# Nanobody design against a MaoC/PaaZ domain protein

The target is a MaoC/PaaZ C-terminal domain-containing protein from Actinomycetes.

Target sequence: MRSGELHPLGPVAMTESEIRAFAEQWDPLPIHVGDGGPFGGVIASGLHTFAVFQRLAVDAAYSSWAVVAGRAIREMVLPRPVFPGDVLTGWVRINRAAPPRNGMVQLEVEGRLANQHNEPVLTLLIASYVQTRAAFDHSVE

Starting nanobody, numbered sequentially: QVQLVESGGGLVQAGGSLRLSCAASGSISSGYAAGWYRQAPGKQRELVAAINNADTIYYADSVKGRFTLSRDNAKNTVYLQMNSLKPEDTAVYYCNVIDNEDYWGQGTQVTVSS

Here is the predicted structure of the unmutated complex.
């Protein structure tokens, strides 16, 4: 795994039952739980779309690193709704933001998810820290 | 720099078959993802089939059982075998490869006549 390269994400289907279940637990706005929304049904919480990104990014990229802490979500943009039945694909890009200090490297993470029409539904910029001995001593650097 | 070259499109009668190829020029890793999108006149582009870096394959419901996505990493080429073609499959087909960058081909026309 090399800095600056894209790691593909998905595809993953967003089902109505998953959208409702997440929203009932974490974001029960009417547009997300299906009671009287203007779309004739639910749309996914933006928090749900981010959670899906995070799960895919862990599996695709982060699991090979000793992640210590997230520091910030610098930017999260939700350009379009996610509807039941949408299929999401995308990528995560991980860059070294600063030289290692105190056994830690600051990373800048860029992320994107798009629907089955290749229209963006999420763009992200995240700061994070990892340990140098685990991620950067291995060939995945 | 990677460039994608699509080939194999053309005119075919309903029920026929075509095989699309997408050859990458230049170096790509063994961990790339690839897929095919299509866009018919007046319609939105849509994902047809995709293969992730772990060889898991997705097919849109409209093509399941008729289309087969495959790749040959020795040739850096991705294929879409299209069988039992229908007029509704008429579109420009675009190859997408996600490796170190997000690469797109220029498209190849598929026309299915009744």
């Amino acid at each position: 795994m090399r800095s600056g390269e894209l790691h593909p994400l998905g595809p993953v289907a967003m089902t109505e039952s998953e959208i409702r279940a997440f929203a009932e637990q974490w974001d029960p706005l009417p547009i997300h739980v299906g009671d009287g929304g203007p779309f004739g049904g639910v749309i996914a919480s933006g928090l749900h779309t981010f959670a899906v990104f995070q799960r895919l990014a862990v599996d695709a990229a982060y699991s090979s690193w000793a992640v210590v802490a997230g520091r910030a979500i610098r930017e999260m943009v939700l350009p379009r709704p996610v509807f039941p039945g949408d299929v999401l694909t995308g990528w995560v890009r991980i860059n070294r933001a600063a030289p290692p200090r105190n056994g830690m490297v600051q990373l800048e993470v860029e992320g994107r998810l798009a629907n089955q029409h290749n229209e963006p539904v999420l763009t992200l910029l995240i700061a994070s820290y990892v340990q140098t001995r685990a991620a950067f001593d291995h060939s995945v650097e | 720099q990677v460039q994608l070259v699509e080939s194999g499109g053309g005119l075919v009668q309903a029920g026929g078959s075509l095989r699309l190829s997408c050859a990458a020029s230049g170096s790509i890793s063994s961990g790339y993802a690839a897929g095919w999108y299509r866009q018919a006149p007046g319609k939105q582009r849509e994902l047809v089939a995709a293969i992730n870096n772990a060889d898991t394959i997705y097919y849109a419901d409209s093509v399941k059982g008729r289309f087969t996505l495959s790749r040959d990493n020795a040739k850096n080429t991705v294929y879409l075998q299209m069988n039992s073609l229908k007029p509704e499959d008429t579109a420009v087909y675009y190859c997408n490869v996600i490796d170190n960058e997000d690469y797109w081909g220029q498209g190849t026309q598929v026309t299915v006549s009744s």

All structures and binding outcomes here are computed predictions, not experimental measurements.

## Mutant 1

The nanobody receives lysine in place of Asn52 (CDR2) and threonine in place of Asp102 (CDR3). Asn52 grazes target Gly10, and Asp102 grazes target Leu6 and Trp91. The pair is predicted to be strongly deleterious, so the starting design remains the current lead. No reliable complex emerges to show why.

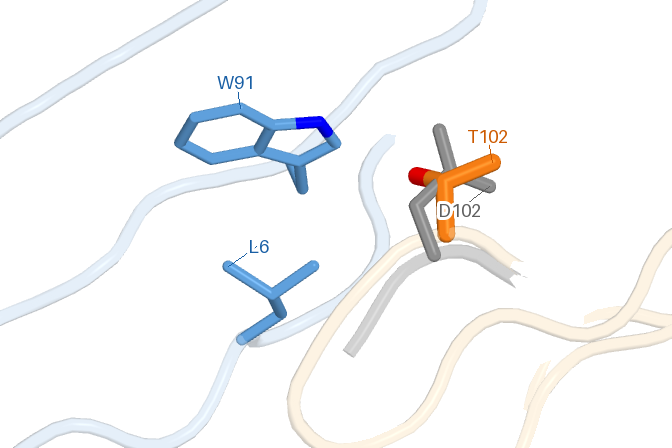
Threonine (orange) in place of Asp102 (gray), overlaid on the earlier pose, with target Leu6 and Trp91 (blue). Only one of the repeated predictions is pictured each time, with dashes for its possible hydrogen bonds; some don't hold up in repeat predictions, and the text doesn't count them.

## Mutant 2

CDR3 takes methionine in place of Ile98, which rests on target Leu6 and Pro8, and isoleucine in place of the peripheral Asp102. The calculation disfavors this mutant. Met98 additionally reaches target Trp91 and Ile102 lies against target Leu6, but binder Glu101 loses its salt bridge to target Arg93, which may outweigh the added hydrophobic contact.

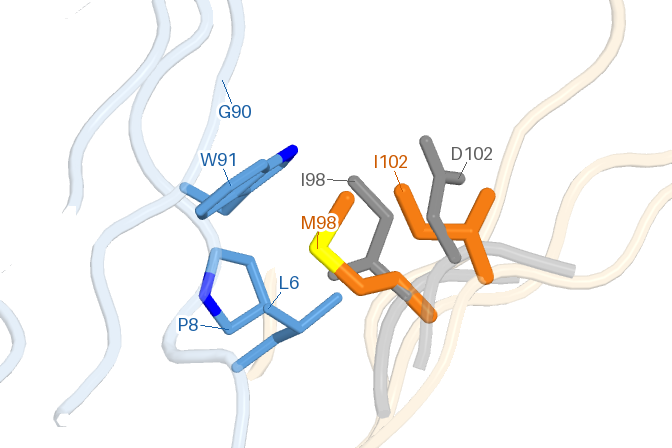
Methionine and isoleucine in place of Ile98 and Asp102, with target Leu6, Pro8 and Trp91.

## Mutant 3

Threonine appears in place of both Asn53 (CDR2), which has no consistent partner, and Asp99 (CDR3), which brushes target Leu6. The pair is predicted to be beneficial and becomes the current lead. Thr53 now sits against target Pro8, while Thr99 stays marginal. Threonine's methyl group plausibly suits the nonpolar proline ring, though either replacement could be responsible.

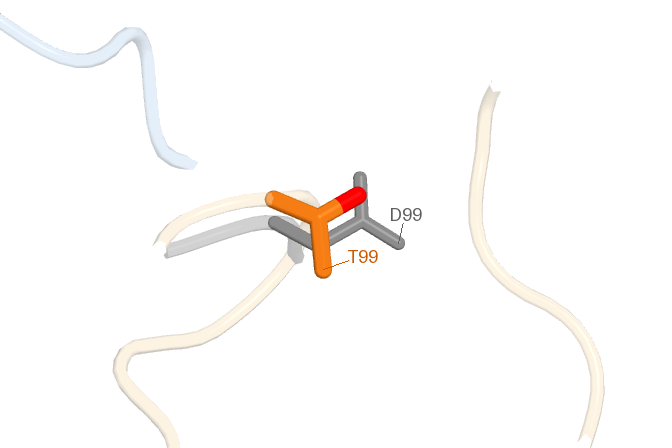
Threonine in place of Asp99, with no target residue near enough to draw.

## Mutant 4

This mutant has phenylalanine in place of Thr53, which contacts target Pro8, and leucine in place of Asp102, which skims target Leu6, Trp91 and Arg112. The calculation strongly disfavors it and yields no trustworthy pose. Crowding at 53 or the lost charge at 102 might be the cause.

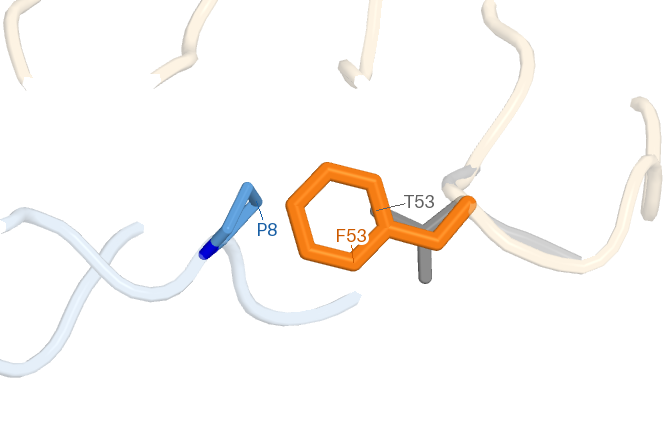
Phenylalanine in place of Thr53, with target Pro8.

## Mutant 5

Serine goes in place of Thr99, at the edge of target Leu6, and glutamate in place of Asp102, beside target Leu6, Trp91 and Arg112. Favored by the calculation, this becomes the current lead. Both residues keep the same faint contacts, leaving the gain unexplained, although the longer glutamate may bring its charge nearer target Arg112.

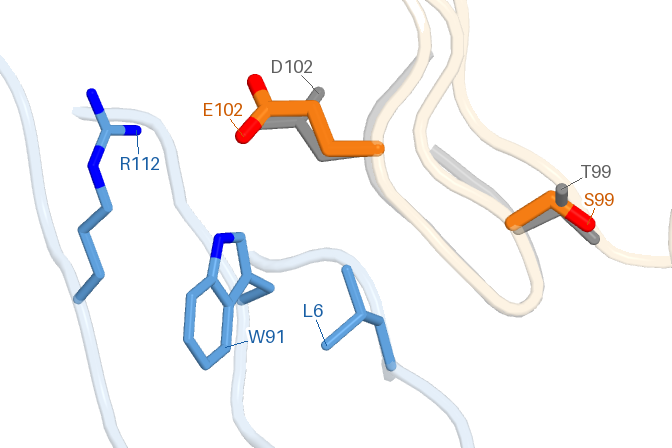
Serine and glutamate in place of Thr99 and Asp102, with target Leu6, Trp91 and Arg112.

## Mutant 6

Isoleucine stands in place of Thr53, a partner of target Pro8, and threonine in place of Glu102, near target Leu6, Trp91 and Arg112. The predicted effect is strongly deleterious. Ile53 only grazes the proline, Thr102 no longer reaches target Arg112, and binder Glu101 loses its salt bridge. Position 53 may need a small residue, and an acid at 102 may help orient the loop.

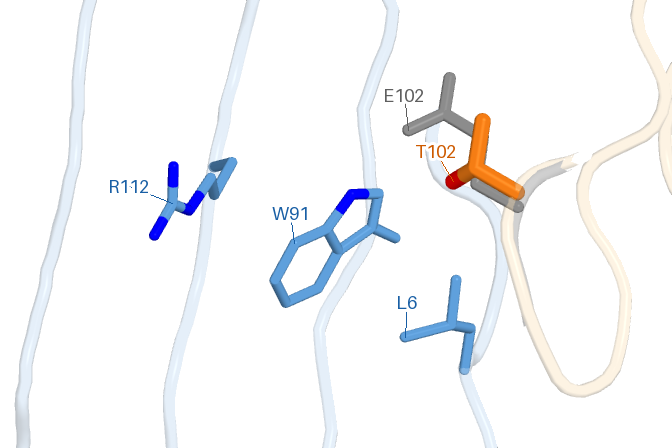
Threonine in place of Glu102, with target Leu6, Trp91 and Arg112.

## Mutant 7

CDR2 receives aspartate in place of Asn52, which lightly touches target Gly10 and Pro11, and asparagine in place of Ala54, which makes no stable contact. The pair is predicted to be neutral and is not kept. Contacts are unchanged, suggesting that these peripheral sites tolerate small polar residues.

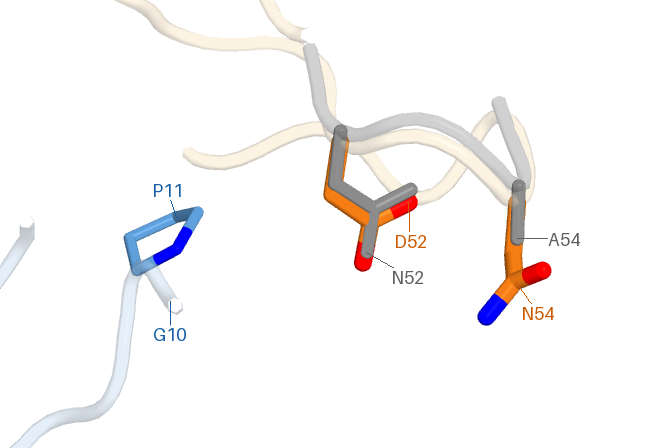
Aspartate and asparagine in place of Asn52 and Ala54, with target Gly10 and Pro11.

## Mutant 8

CDR3 carries valine in place of Ile98 and arginine in place of Asn100. In the current lead, Ile98 nestles against target Leu6, Pro8 and Trp91, while Asn100 contacts target Glu5 and shares a backbone hydrogen bond with target Leu6. The prediction is neutral, so the current lead stands. Arg100 adds a salt bridge to target Glu5 and Val98 loses target Trp91. These effects may cancel, or both may be small.

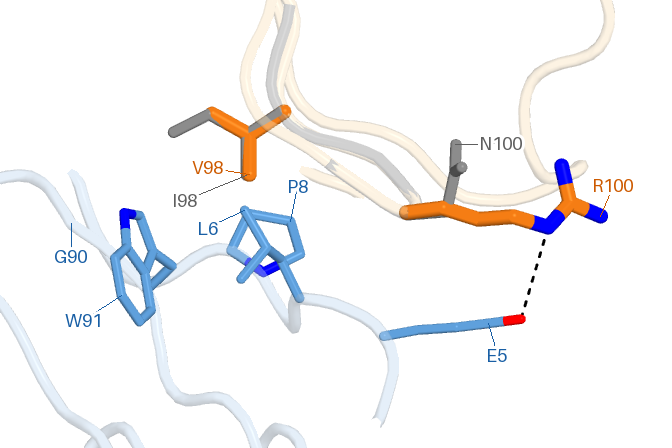
Valine and arginine in place of Ile98 and Asn100, with target Glu5, Leu6, Pro8 and Trp91.

## Mutant 9

Methionine goes in place of Ile98, on that same hydrophobic patch, and threonine in place of Ser99, which brushes target Leu6. The calculation strongly disfavors the combination. Met98 keeps target Pro8 and Trp91 but loses Leu6, Thr99 grazes target Leu6 and Pro8, and binder Tyr37 leaves target Asn118. Flexible methionine may seat the nanobody less well than β-branched isoleucine.

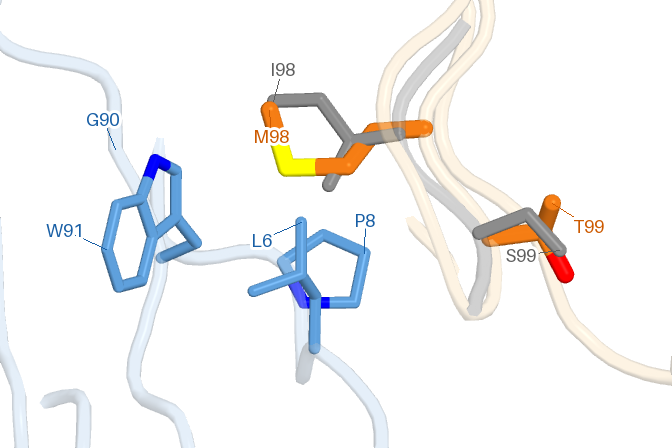
Methionine and threonine in place of Ile98 and Ser99, with target Leu6, Pro8 and Trp91.

## Mutant 10

Aspartate in place of Tyr58 (CDR2), which lies against target Pro11 and Val87, accompanies valine in place of Ile98 on the hydrophobic patch. This is predicted to be strongly deleterious, with no dependable pose. Since Val98 is tolerated in mutant 8, the likelier cause is swapping an aromatic ring for a short acid beside nonpolar residues.

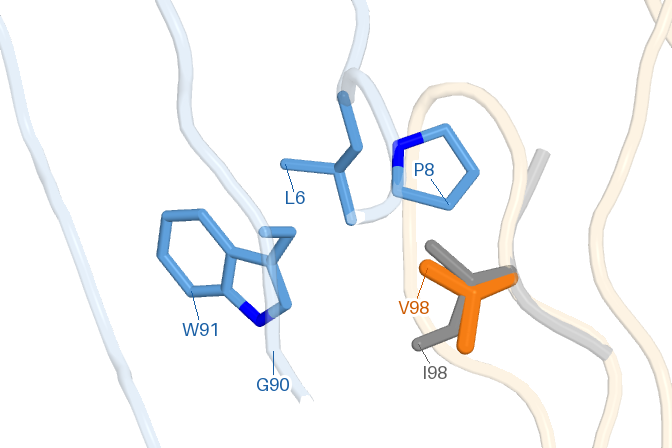
Valine in place of Ile98, overlaid on the earlier pose, with target Leu6, Pro8 and Trp91.

## Mutant 11

The replacements are tyrosine in place of Ser29 (CDR1), which skims target Glu5, and glutamate in place of Tyr58, which covers target Pro11 and Val87. The calculation strongly disfavors them and cannot place the nanobody reliably. A charge facing nonpolar surface is again the suspected cause.

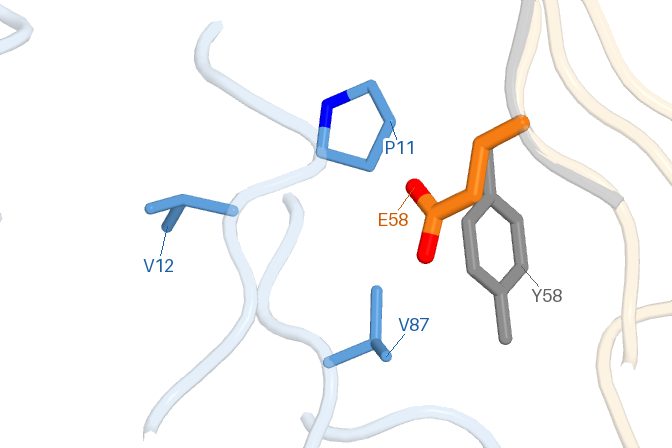
Glutamate in place of Tyr58, overlaid on the earlier pose, with target Pro11, Val12 and Val87.

## Mutant 12

Tryptophan goes in place of Ser29, which grazes target Glu5, and threonine in place of Asn100, which rests against it. Predicted to be neutral, the pair is not carried forward. Trp29 finds no steady partner, while Thr100 retains the contact with target Glu5 and the backbone bond to target Leu6. Bonding through the backbone probably makes position 100 permissive.

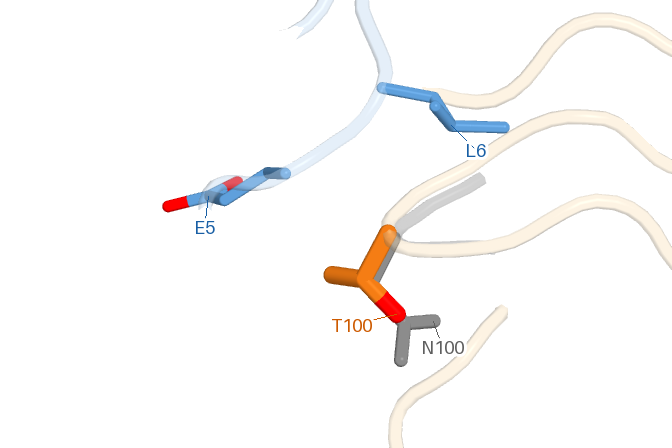
Threonine in place of Asn100, with target Glu5 and Leu6.

## Mutant 13

CDR3 takes leucine in place of Ile98, on the hydrophobic patch, and tyrosine in place of Glu102, bordering target Leu6, Trp91 and Arg112. The prediction is strongly deleterious. Leu98 keeps isoleucine's partners, whereas Tyr102 brushes only target Leu6. Losing the acid is a plausible cause, though leucine's different shape may contribute.

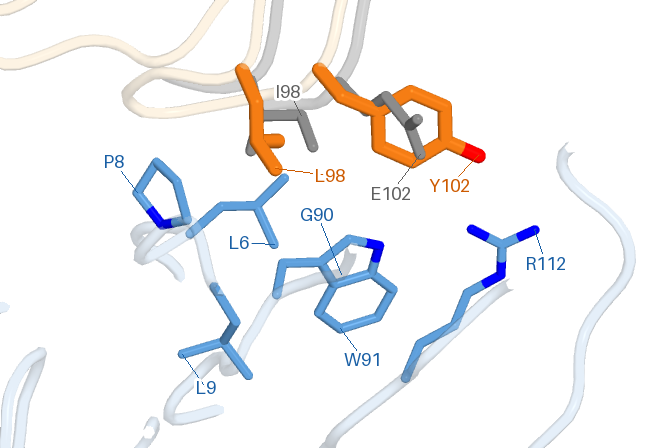
Leucine and tyrosine in place of Ile98 and Glu102, with target Leu6, Pro8, Trp91 and Arg112.

## Mutant 14

This mutant has threonine in place of Ala50 (CDR2), which just reaches target Pro11, and proline in place of Ile98, the partner of target Leu6, Pro8 and Trp91. It is strongly disfavored by the calculation, and its pose is uncertain. Proline may distort the base of CDR3, or threonine may crowd the interface.

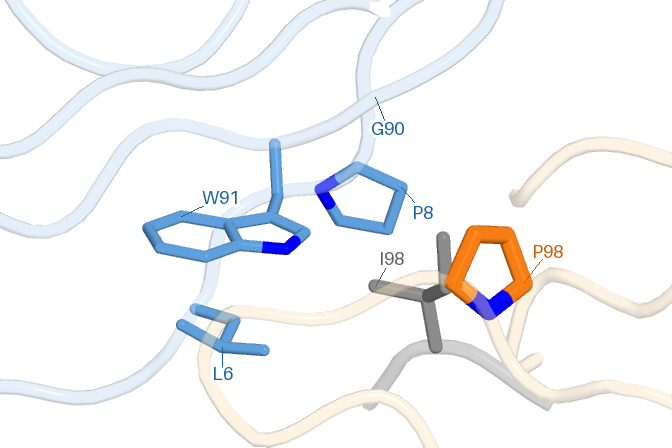
Proline in place of Ile98, overlaid on the earlier pose, with target Leu6, Pro8 and Trp91.

## Mutant 15

Lysine stands in place of Tyr58, which contacts target Pro11 and Val87, and tyrosine in place of Glu101 (CDR3), which pairs with target Arg93. Together they are predicted to be strongly deleterious. No credible complex results, perhaps because an aromatic contact and a salt bridge are removed at once.

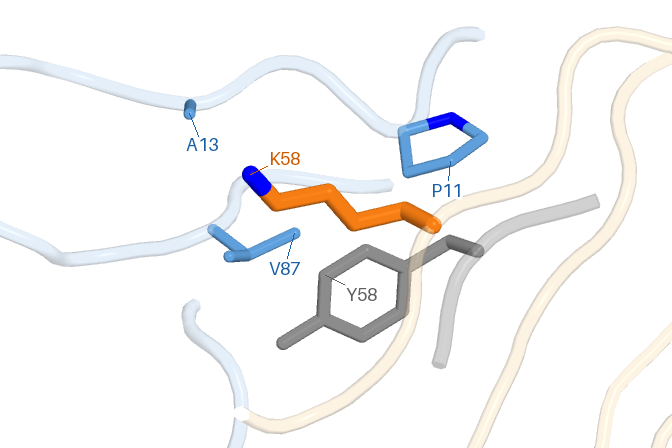
Lysine in place of Tyr58, with target Pro11, Ala13 and Val87.

## Mutant 16

CDR2 receives tyrosine in place of Asn52, which skims target Gly10 and Pro11, and histidine in place of Tyr58, on target Pro11 and Val87. The calculation disfavors this mutant. Yet Tyr52 settles against target Gly10, Pro11 and Thr89, His58 keeps both partners, and binder Glu102 gains a salt bridge to target Arg112. The backbone bond to target Leu6 shifts from binder Asn100 to Ser99. These contacts do not readily explain the decline.

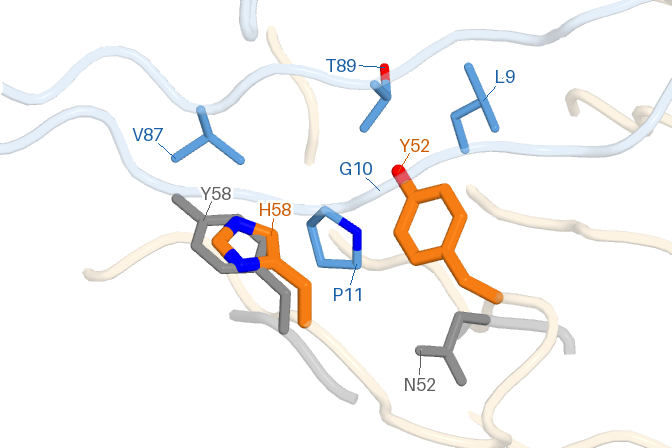
Tyrosine and histidine in place of Asn52 and Tyr58, with target Gly10, Pro11, Val87 and Thr89.

## Final design

The best design is mutant 5, with threonine in place of Asn53, serine in place of Asp99 and glutamate in place of Asp102. The calculation strongly favors it over the start and models its interface confidently.

Final sequence: QVQLVESGGGLVQAGGSLRLSCAASGSISSGYAAGWYRQAPGKQRELVAAINTADTIYYADSVKGRFTLSRDNAKNTVYLQMNSLKPEDTAVYYCNVISNEEYWGQGTQVTVSS

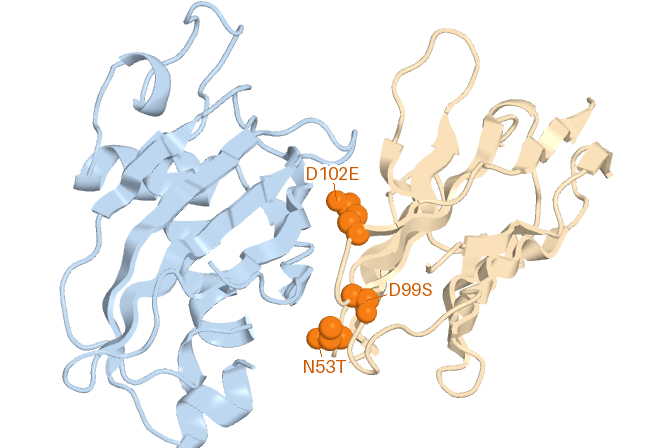
The final complex, with the target pale blue, the binder pale orange and replaced side chains as orange spheres.

## What this target wants

The predictions favor a β-branched hydrophobic residue at binder position 98, with isoleucine covering target Leu6, Pro8 and Trp91. They also favor tyrosine at 58 against target Pro11 and Val87, compact threonine at 53 against target Pro8, glutamate at 101 paired with target Arg93, and an acid at 102 near target Arg112. Position 100 bonds to target Leu6 through its backbone and accepts varied side chains. Binder framework residues Tyr37, Gln44, Arg45, Leu47 and Trp104, never varied, hold the target's Gln116–Glu119 loop in the model.

The calculation disfavors mutants with a charge at 58, larger hydrophobic residues at 53, methionine, leucine or proline at 98, or no acid at 101 or 102. Added contacts alone do not ensure a better prediction. Because replacements always come in pairs, each single-position preference remains an inference.